# Reading a nanobody interface on Csm2

A tyrosine on a helical face of the target meets two tryptophans and a glutamate from the starting binder, offering both a ring to pack against and a hydroxyl for hydrogen bonding. The target is the CRISPR system Cms protein Csm2 from Alicyclobacillaceae, and the binder is a nanobody of 119 residues.

Target sequence: MTQPPRQDKNGSSAGPNASRPQSRPAPTYNNGYSSAYLAKGYYTDDSKKQIRREIIVEDAERIAHALFSKKMTSTTLYRFFNILRVAYDQLQADKKRDFRAVVNKIDILEPEAKKAVQRDVAPHMFFNFIRDNVRLARQGEENLRAFLRHYQSVICYFPENKKN

Starting nanobody: QVQLVESGGGLVQPGGSLRLSCAASGSNFSFTNMGWYRQAPGEQRESVASMWLGRMIFYADSVKGRFTISRDNAKNTVALQMNSLKPEDTAVYYCHAEYWGTTEDLSYWGQGTQVTVSS

Modelled complex:
Amino acid sequence: MTQPPRQDKNGSSAGPNASRPQSRPAPTYNNGYSSAYLAKGYYTDDSKKQIRREIIVEDAERIAHALFSKKMTSTTLYRFFNILRVAYDQLQADKKRDFRAVVNKIDILEPEAKKAVQRDVAPHMFFNFIRDNVRLARQGEENLRAFLRHYQSVICYFPENKKN
Amino acid sequence: QVQLVESGGGLVQPGGSLRLSCAASGSNFSFTNMGWYRQAPGEQRESVASMWLGRMIFYADSVKGRFTISRDNAKNTVALQMNSLKPEDTAVYYCHAEYWGTTEDLSYWGQGTQVTVSS
């Protein structure tokens, strides 16, 4: 359950500790999402030739169903895929393949997802999904491609919706 | 091997229409995505329209409402219907296709076809 704006910190109540950094709640498997699945990155090893099966299959299916159960629509899901795809396509079109030129297009997904949650067109779980994956995807072309493949799998497992 | 062959380019007046077609030959697989890029003189190549997983369609903002991409999934053929053409649509248009497999990622480009919109 996402928290509404609260007093910005879980500061200690024992004394003046107003500058203590607020700890973020860790993502959990509550409703099928946790950042734990990304701990080893996307690939089976450092050659980055093979995406881990669980990223493409088990984790993607779990995330898709959880998003669906939280009323995510395919329209919003596809819109964010499109933002990510634009960054990828720009990199493919660029003869220099300058990844730094597309990093800002990847990074924008996070504030866009926050806005989508604030406007009630995406569940908070979707923001967590985007934030955690952007952290990896912004690191380089291989991780950007892996996020696209992961996202495609999420789309493939997203139940066909008769409404929304 | 796999070859992408574009057709349908040419010279047209502003407001006119053209239909580009791209046929893939030599492949035994369905592409993950197919689409069109364009490059105008002195500019970077840019994505124009694409179809992913045979059903997700995307357009550049500059062509939405004027261009329509379609795909024959059985034939790995993609077409671009371009209506209400403007001088700024003048470019070489390239067909692009990718296959993202379990053990390999493959990317193919056509040779390009010129589209010129001139009064």

All structures and changes in binding here are computed predictions, unconfirmed by measurement. Numbering is sequential along each chain and follows no antibody scheme. Each trial makes one or two substitutions in the parent, meaning the best design so far.

The tyrosine is target Tyr88, and its binder partners are Trp52 in CDR2 and Glu98 and Trp100 in CDR3. CDR2 also covers the target's Tyr78, Phe81 and Ile155, while CDR3 reaches its Arg145 and Arg149. The nanobody framework rests against target Asp89 and Ala93.

## CDR2 and the helix around target Phe81

Trial 1 makes F58M, replacing a binder ring that lies against target Phe81, Asn82 and Arg85. Computed against the parent, the substitution is negative for binding. Met58 keeps Phe81 and Asn82 but loses Arg85. The nanobody also shifts, giving up contacts made by its Arg45, Ser47 and Leu53, so the cost may be spread across the interface.

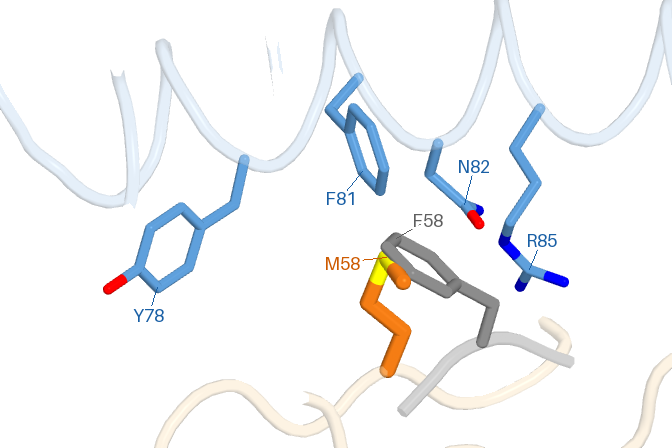
F58M beside target Tyr78, Phe81, Asn82 and Arg85, with the old side chain gray, the new one orange and target residues blue. Throughout, dashed lines are the polar contacts of just the one model drawn; only those that persist from model to model count as bonds in the text.

Trial 2 makes F58N, taking the same ring away from target Phe81, Asn82 and Arg85. In silico, this should raise affinity, and the variant becomes the parent. Asn58 only grazes target Arg85, Val86 and Asp89, but hydrogen bonds appear from binder Ser50 to target Arg85 and from binder Glu98 to target Gln92. The benefit may therefore be indirect, arising from how neighbouring residues settle.

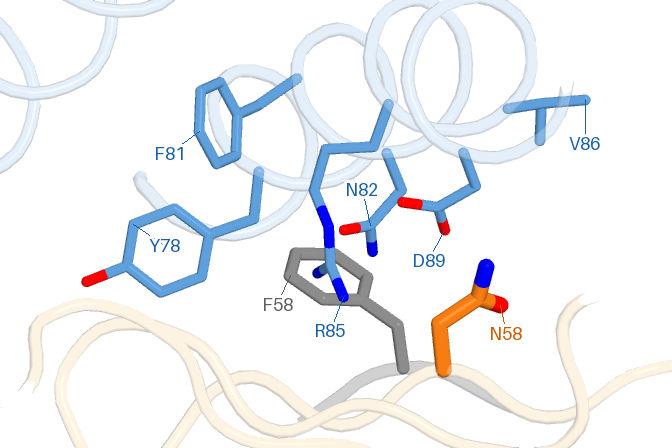
F58N with target Phe81, Asn82, Arg85, Val86 and Asp89.

Trial 3 pairs N58D with T103Q in CDR3. Binder Asn58 lightly touches target Arg85, Val86 and Asp89, and binder Thr103 brushes target Gln50. The pair enters as a large regression in predicted binding. Asp58 skims target Asn82, Arg85 and Val86, Gln103 still brushes Gln50, and binder Arg45 loses its contacts with target Ala93 and Lys95. A carboxylate near target Asp89 may be unwelcome, although neither substitution is tested alone.

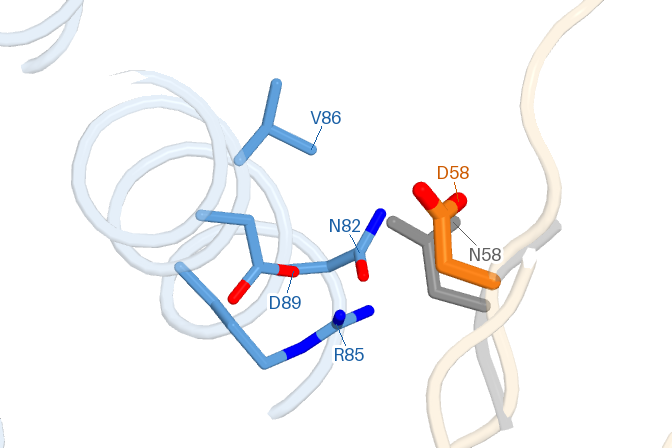
N58D with target Asn82, Arg85, Val86 and Asp89.

Trial 4 combines R55Q and T103I. Binder Arg55 hydrogen-bonds to target Tyr78 and forms a salt bridge with target Glu160, while Thr103 just reaches target Gln50. When binding is modelled, the result is a large loss relative to the parent. Neither new side chain holds a steady contact, and binder Glu98 loses its bond to target Gln92. Glutamine lacks the reach and charge of arginine, a plausible cause, though Ile103 may contribute.

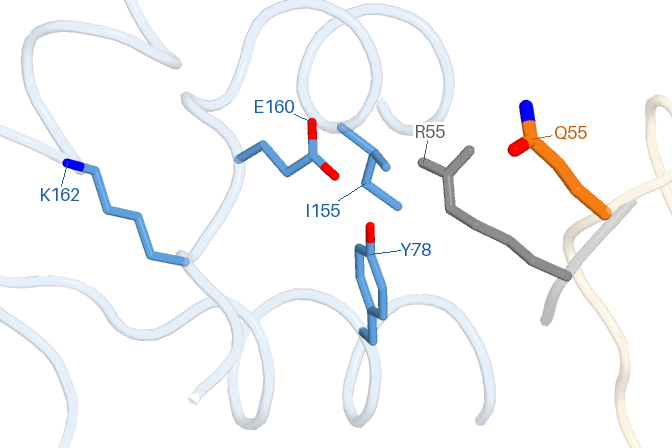
R55Q with target Tyr78, Ile155, Glu160 and Lys162.

## CDR3 and its neighbouring loops

Trial 5 makes W100N and T102V. Binder Trp100 rests on target Tyr88, Leu148 and Arg149, whereas Thr102 has no steady partner. Computed against the parent, the pair is positive for binding, and both substitutions are carried forward.

Asn100 stays against target Arg149 and hydrogen-bonds to target Gln152, while Val102 finds target Val57. Binder Asn33 also bonds to Gln152, and binder Leu53 reaches target Ile155, although some framework contacts go. New hydrogen bonds and a small hydrophobic contact seem to outweigh the lost ring, but the credit belongs to the pair.

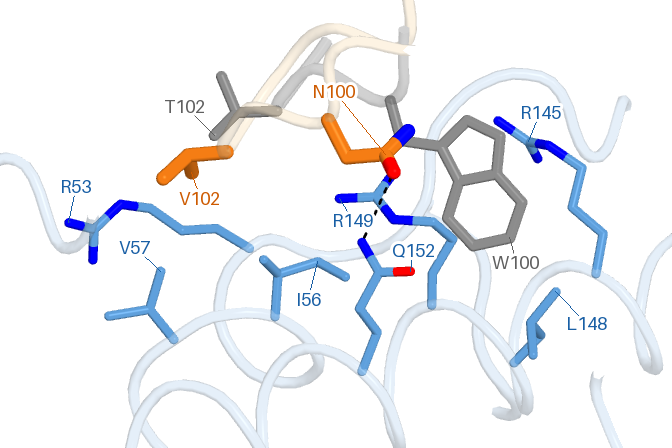
W100N and T102V with target Val57, Leu148, Arg149 and Gln152.

Trial 6 combines S30Q and N100Y. Binder Ser30, in CDR1, has no steady contact, and Asn100 engages target Arg149 and Gln152. In silico, these substitutions should lower affinity sharply. No reliable bound arrangement emerges, so there are no new contacts to interpret. Tyrosine might disturb the bonding around Gln152, but bulk alone is a poor explanation, since tryptophan fits here in the starting design.

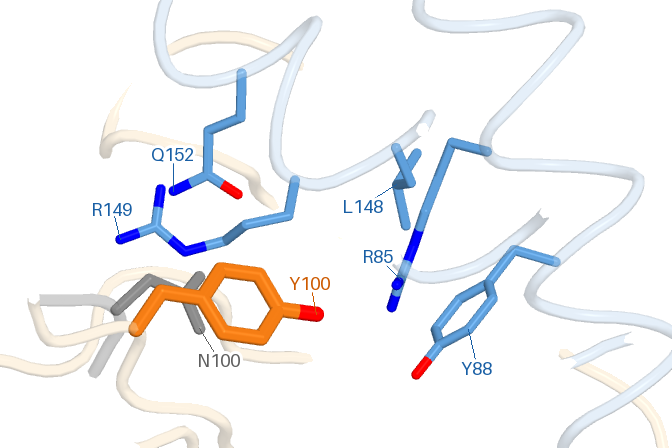
N100Y with target Tyr88, Leu148, Arg149 and Gln152.

Trial 7 makes V102R, at the binder valine that leans on target Val57. It registers as a large regression in predicted binding. Arg102 lies close to target Arg53, and binder Asn33 loses its bond to target Gln152, although binder Glu98 regains its bond to target Gln92. Exchanging hydrophobic packing for repulsion between positive charges is the likely cost.

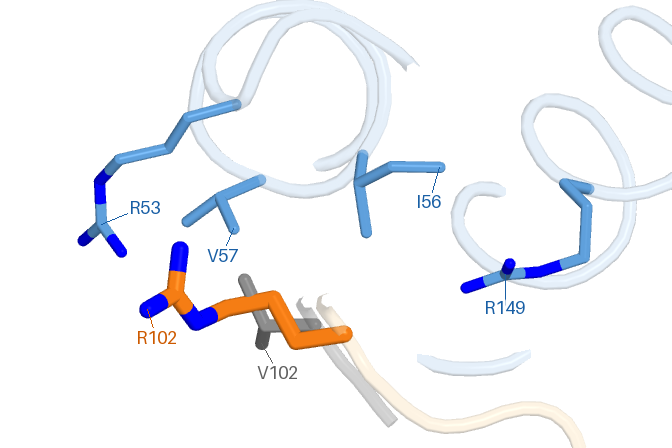
V102R with target Arg53, Ile56, Val57 and Arg149.

Trial 8 makes W52F and N58F in CDR2. Binder Trp52 covers target Phe81, Asn82 and Arg85, while Asn58 now skims target Asn82 and Val86. Modelled binding shows a loss relative to the parent. Phe52 retains only Phe81, and Phe58 meets target Tyr78 and Asn82. The nanobody moves, rearranging its framework contacts and lifting its Val102 off target Val57. The smaller ring at 52 may seat the loop less well, though the two effects cannot be separated.

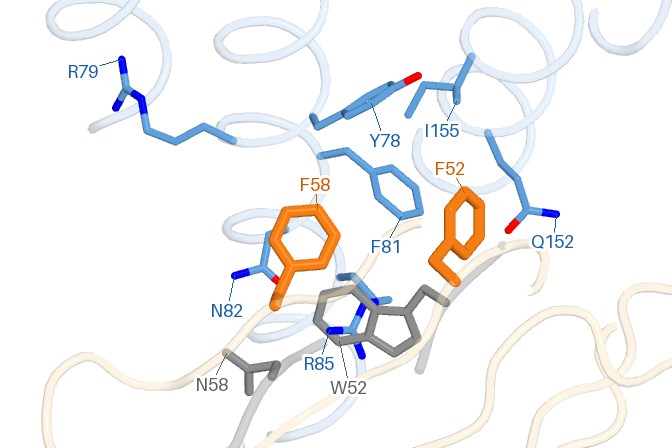
W52F and N58F with target Tyr78, Phe81, Asn82 and Arg85.

## CDR3 between target Val57 and Arg149

Trial 9 makes G101D, at a binder glycine whose backbone hydrogen-bonds to target Arg149. Computed against the parent, it is strongly negative for binding. The backbone bond survives, but Asp101 gains no salt bridge. Binder Asn33 and Leu53 lose target Gln152, and binder Asp105 no longer packs against Arg149. Perhaps the loop needs the backbone freedom of glycine; a nearby opposite charge does not guarantee an ion pair.

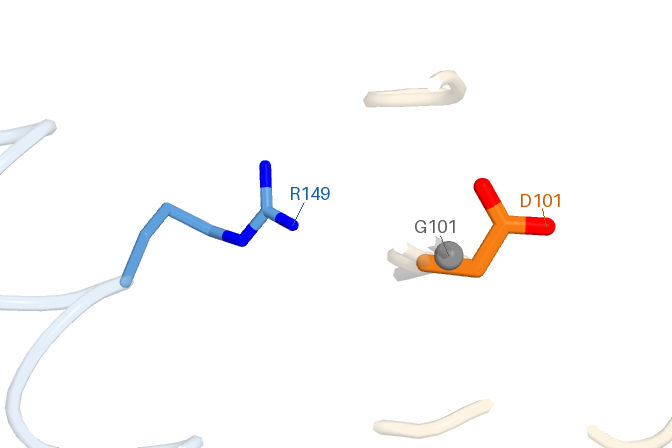
G101D with target Arg149.

Trial 10 makes V102S, again changing the binder side chain that rests on target Val57. In silico, this should lower affinity. Ser102 makes only glancing contact with target Arg53, Ile56 and Val57, and the bond from binder Asn33 to target Gln152 disappears. Serine is probably too small and polar to cover this hydrophobic spot.

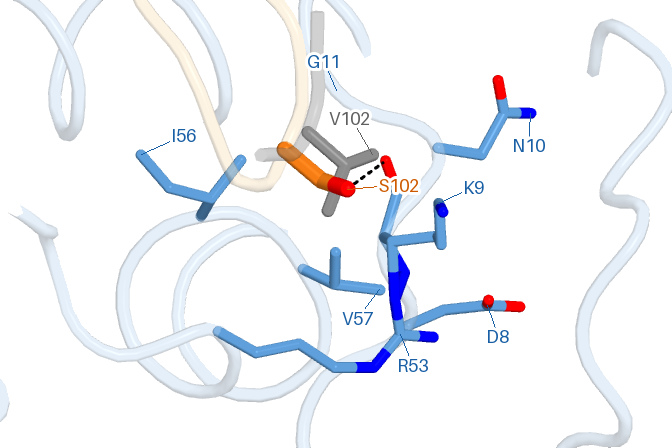
V102S with target Arg53, Ile56 and Val57.

Trial 11 swaps two binder neighbours through V102T and T103V. Val102 sits on target Val57, and Thr103 grazes target Gln50. The swap enters as a large regression in predicted binding. Thr102 only brushes target Arg53 and Ile56, and Val103 has no lasting contact. Threonine resembles valine in shape but has a hydroxyl in place of a methyl, which may spoil the packing. The change at 103 could matter as well.

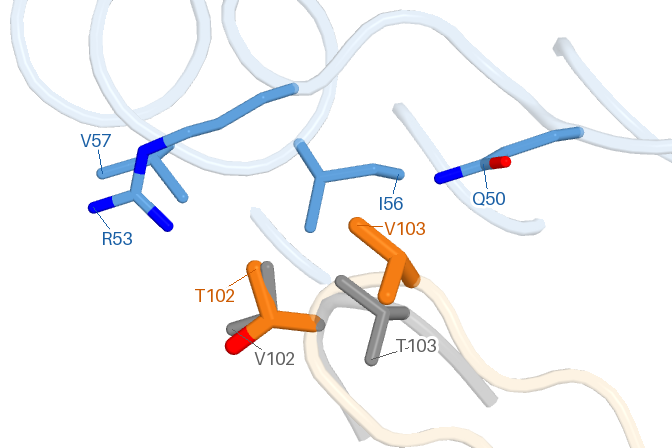
V102T and T103V with target Gln50, Arg53, Ile56 and Val57.

## The target helix from Arg145 to Cys156

Trial 12 combines S30T and D105G. Binder Ser30 has no steady partner, whereas Asp105 forms salt bridges with target Arg145 and Arg149 and packs against the latter. When binding is modelled, the result is a large loss. Neither new residue holds the target, and binder Val102 leaves target Val57, although the framework gains contacts with target Lys95. The missing carboxylate is the likelier cause.

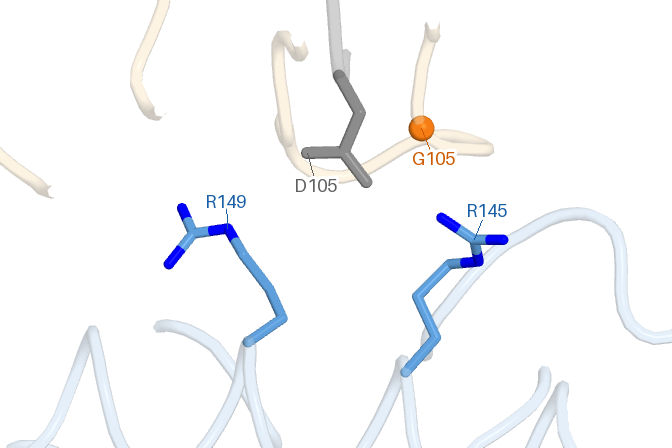
D105G with target Arg145 and Arg149.

Trial 13 makes L53W, where the binder leucine nestles against target Gln152, Ile155 and Cys156. Computed against the parent, the substitution is strongly negative for binding. The nanobody cannot be placed with confidence. The indole may be too large for this stretch of helix, but no dependable contacts are available to support that idea.

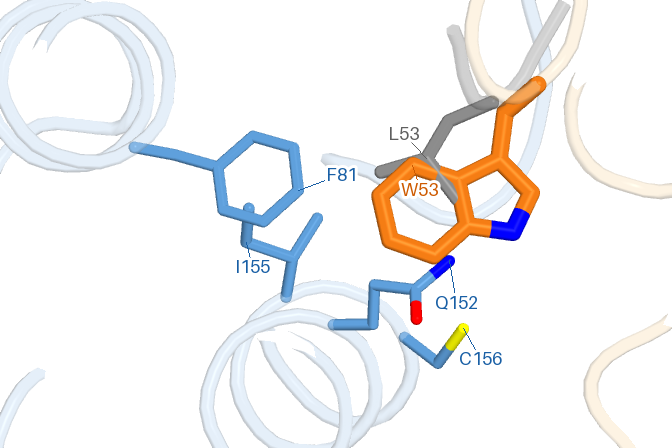
L53W with target Phe81, Gln152, Ile155 and Cys156.

Trial 14 pairs L53Y with R55N. Binder Leu53 touches that same patch, and Arg55 hydrogen-bonds to target Tyr78. In silico, the pair should lower affinity greatly. Again the bound arrangement is too uncertain to read. This fits a poor tolerance for large rings at 53, although removing the arginine could also be responsible.

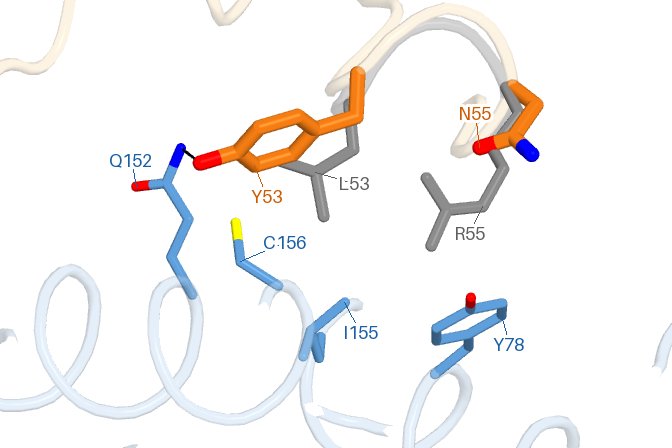
L53Y and R55N with target Tyr78, Gln152, Ile155 and Cys156.

Trial 15 makes D105G alone, at the binder aspartate paired with target Arg145 and Arg149. It registers as a large regression in predicted binding. Gly105 scarcely reaches Arg149, and binder Val102 again leaves target Val57. A new hydrogen bond from binder Asn100 to Arg149 does not make up the difference. D105G thus suffices without S30T, probably because the salt bridges help position CDR3.

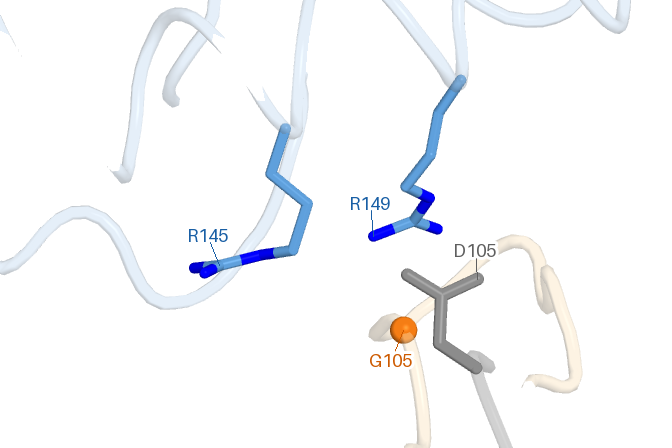
D105G beside target Arg145 and Arg149.

Trial 16 combines S30T, at the binder serine without a steady contact, and D105Q, at the aspartate bridging target Arg145 and Arg149. Modelled binding shows a large loss relative to the parent. Gln105 lies against Arg145 without a salt bridge. Binder Thr103 settles onto target Gln50, but Val102 loses target Val57. Taken with the glycine variants, this suggests that position 105 needs the negative charge itself.

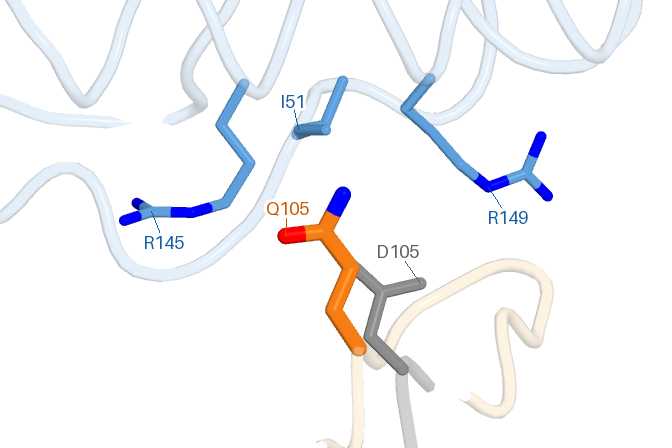
D105Q with target Ile51, Arg145 and Arg149.

## CDR2 over target Tyr78 and Phe81

Trial 17 makes M56F and N58F. Binder Met56 lies on target Tyr78, Phe81 and Ile155, while Asn58 skims target Asn82 and Val86. Computed against the parent, the pair is positive for binding, and both substitutions are kept.

Phe56 covers target Tyr78 and Ile155, and Phe58 takes target Phe81, Asn82 and Arg85. Binder Tyr37 regains target Gln92, and binder Gln39 bonds to target Lys95, although binder Arg45 brings a like charge near that lysine. The two rings appear to share the aromatic patch. Since asparagine outperforms phenylalanine at 58 in trial 2, and N58F with W52F fares worse in trial 8, the preference here probably depends on the surrounding residues.

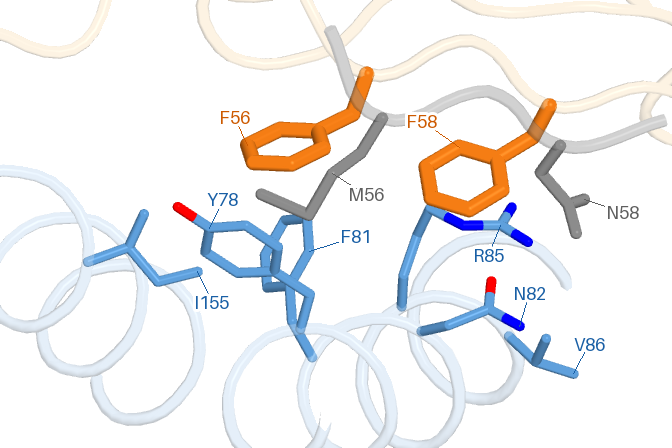
M56F and N58F with target Tyr78, Phe81, Asn82, Arg85 and Ile155.

## The interface as a whole

The best design overall comes from trial 17, with far better predicted binding than the start and a confidently modelled interface. It carries M56F, W100N and T102V, and position 58 is back to its original phenylalanine.

Final nanobody: QVQLVESGGGLVQPGGSLRLSCAASGSNFSFTNMGWYRQAPGEQRESVASMWLGRFIFYADSVKGRFTISRDNAKNTVALQMNSLKPEDTAVYYCHAEYNGVTEDLSYWGQGTQVTVSS

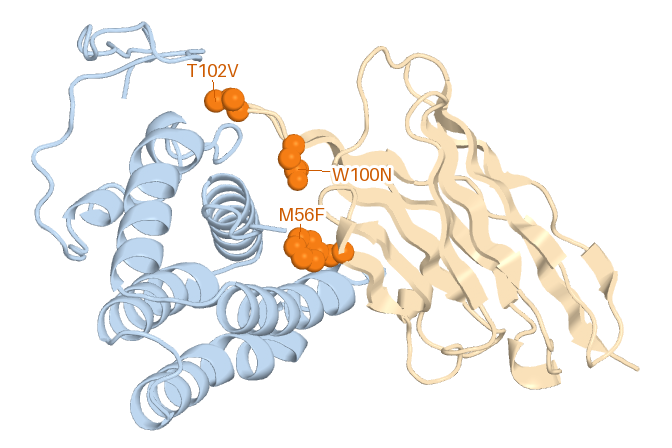
The final complex, with the target pale blue, the binder pale orange and side chains that differ from the start as orange spheres.

In CDR2, the predictions favor aromatic cover from Trp52, Phe56 and Phe58 over the target surface around Tyr78, Phe81 and Arg85, with position 58 judged alongside its neighbours. They also favor keeping a leucine at 53 against target Gln152 and Ile155, and a long, positive Arg55 toward target Tyr78 and Glu160. The evidence for positions 52, 55 and 56 comes only from paired substitutions.

In CDR3, they favor a polar Asn100 bonded to target Gln152 together with a small hydrophobic Val102 on target Val57, plus glycine at 101 and a negative Asp105 beside target Arg149. Binder Glu98 on target Tyr88 and binder Tyr37 on target Asp89 appear in both the starting and final models, but no trial tests them.

The predictions argue against large rings at binder position 53, aspartate at 101, a positive or small polar residue at 102, and loss of the charge at 105. They also give no support for replacing Thr103, though it is never changed alone.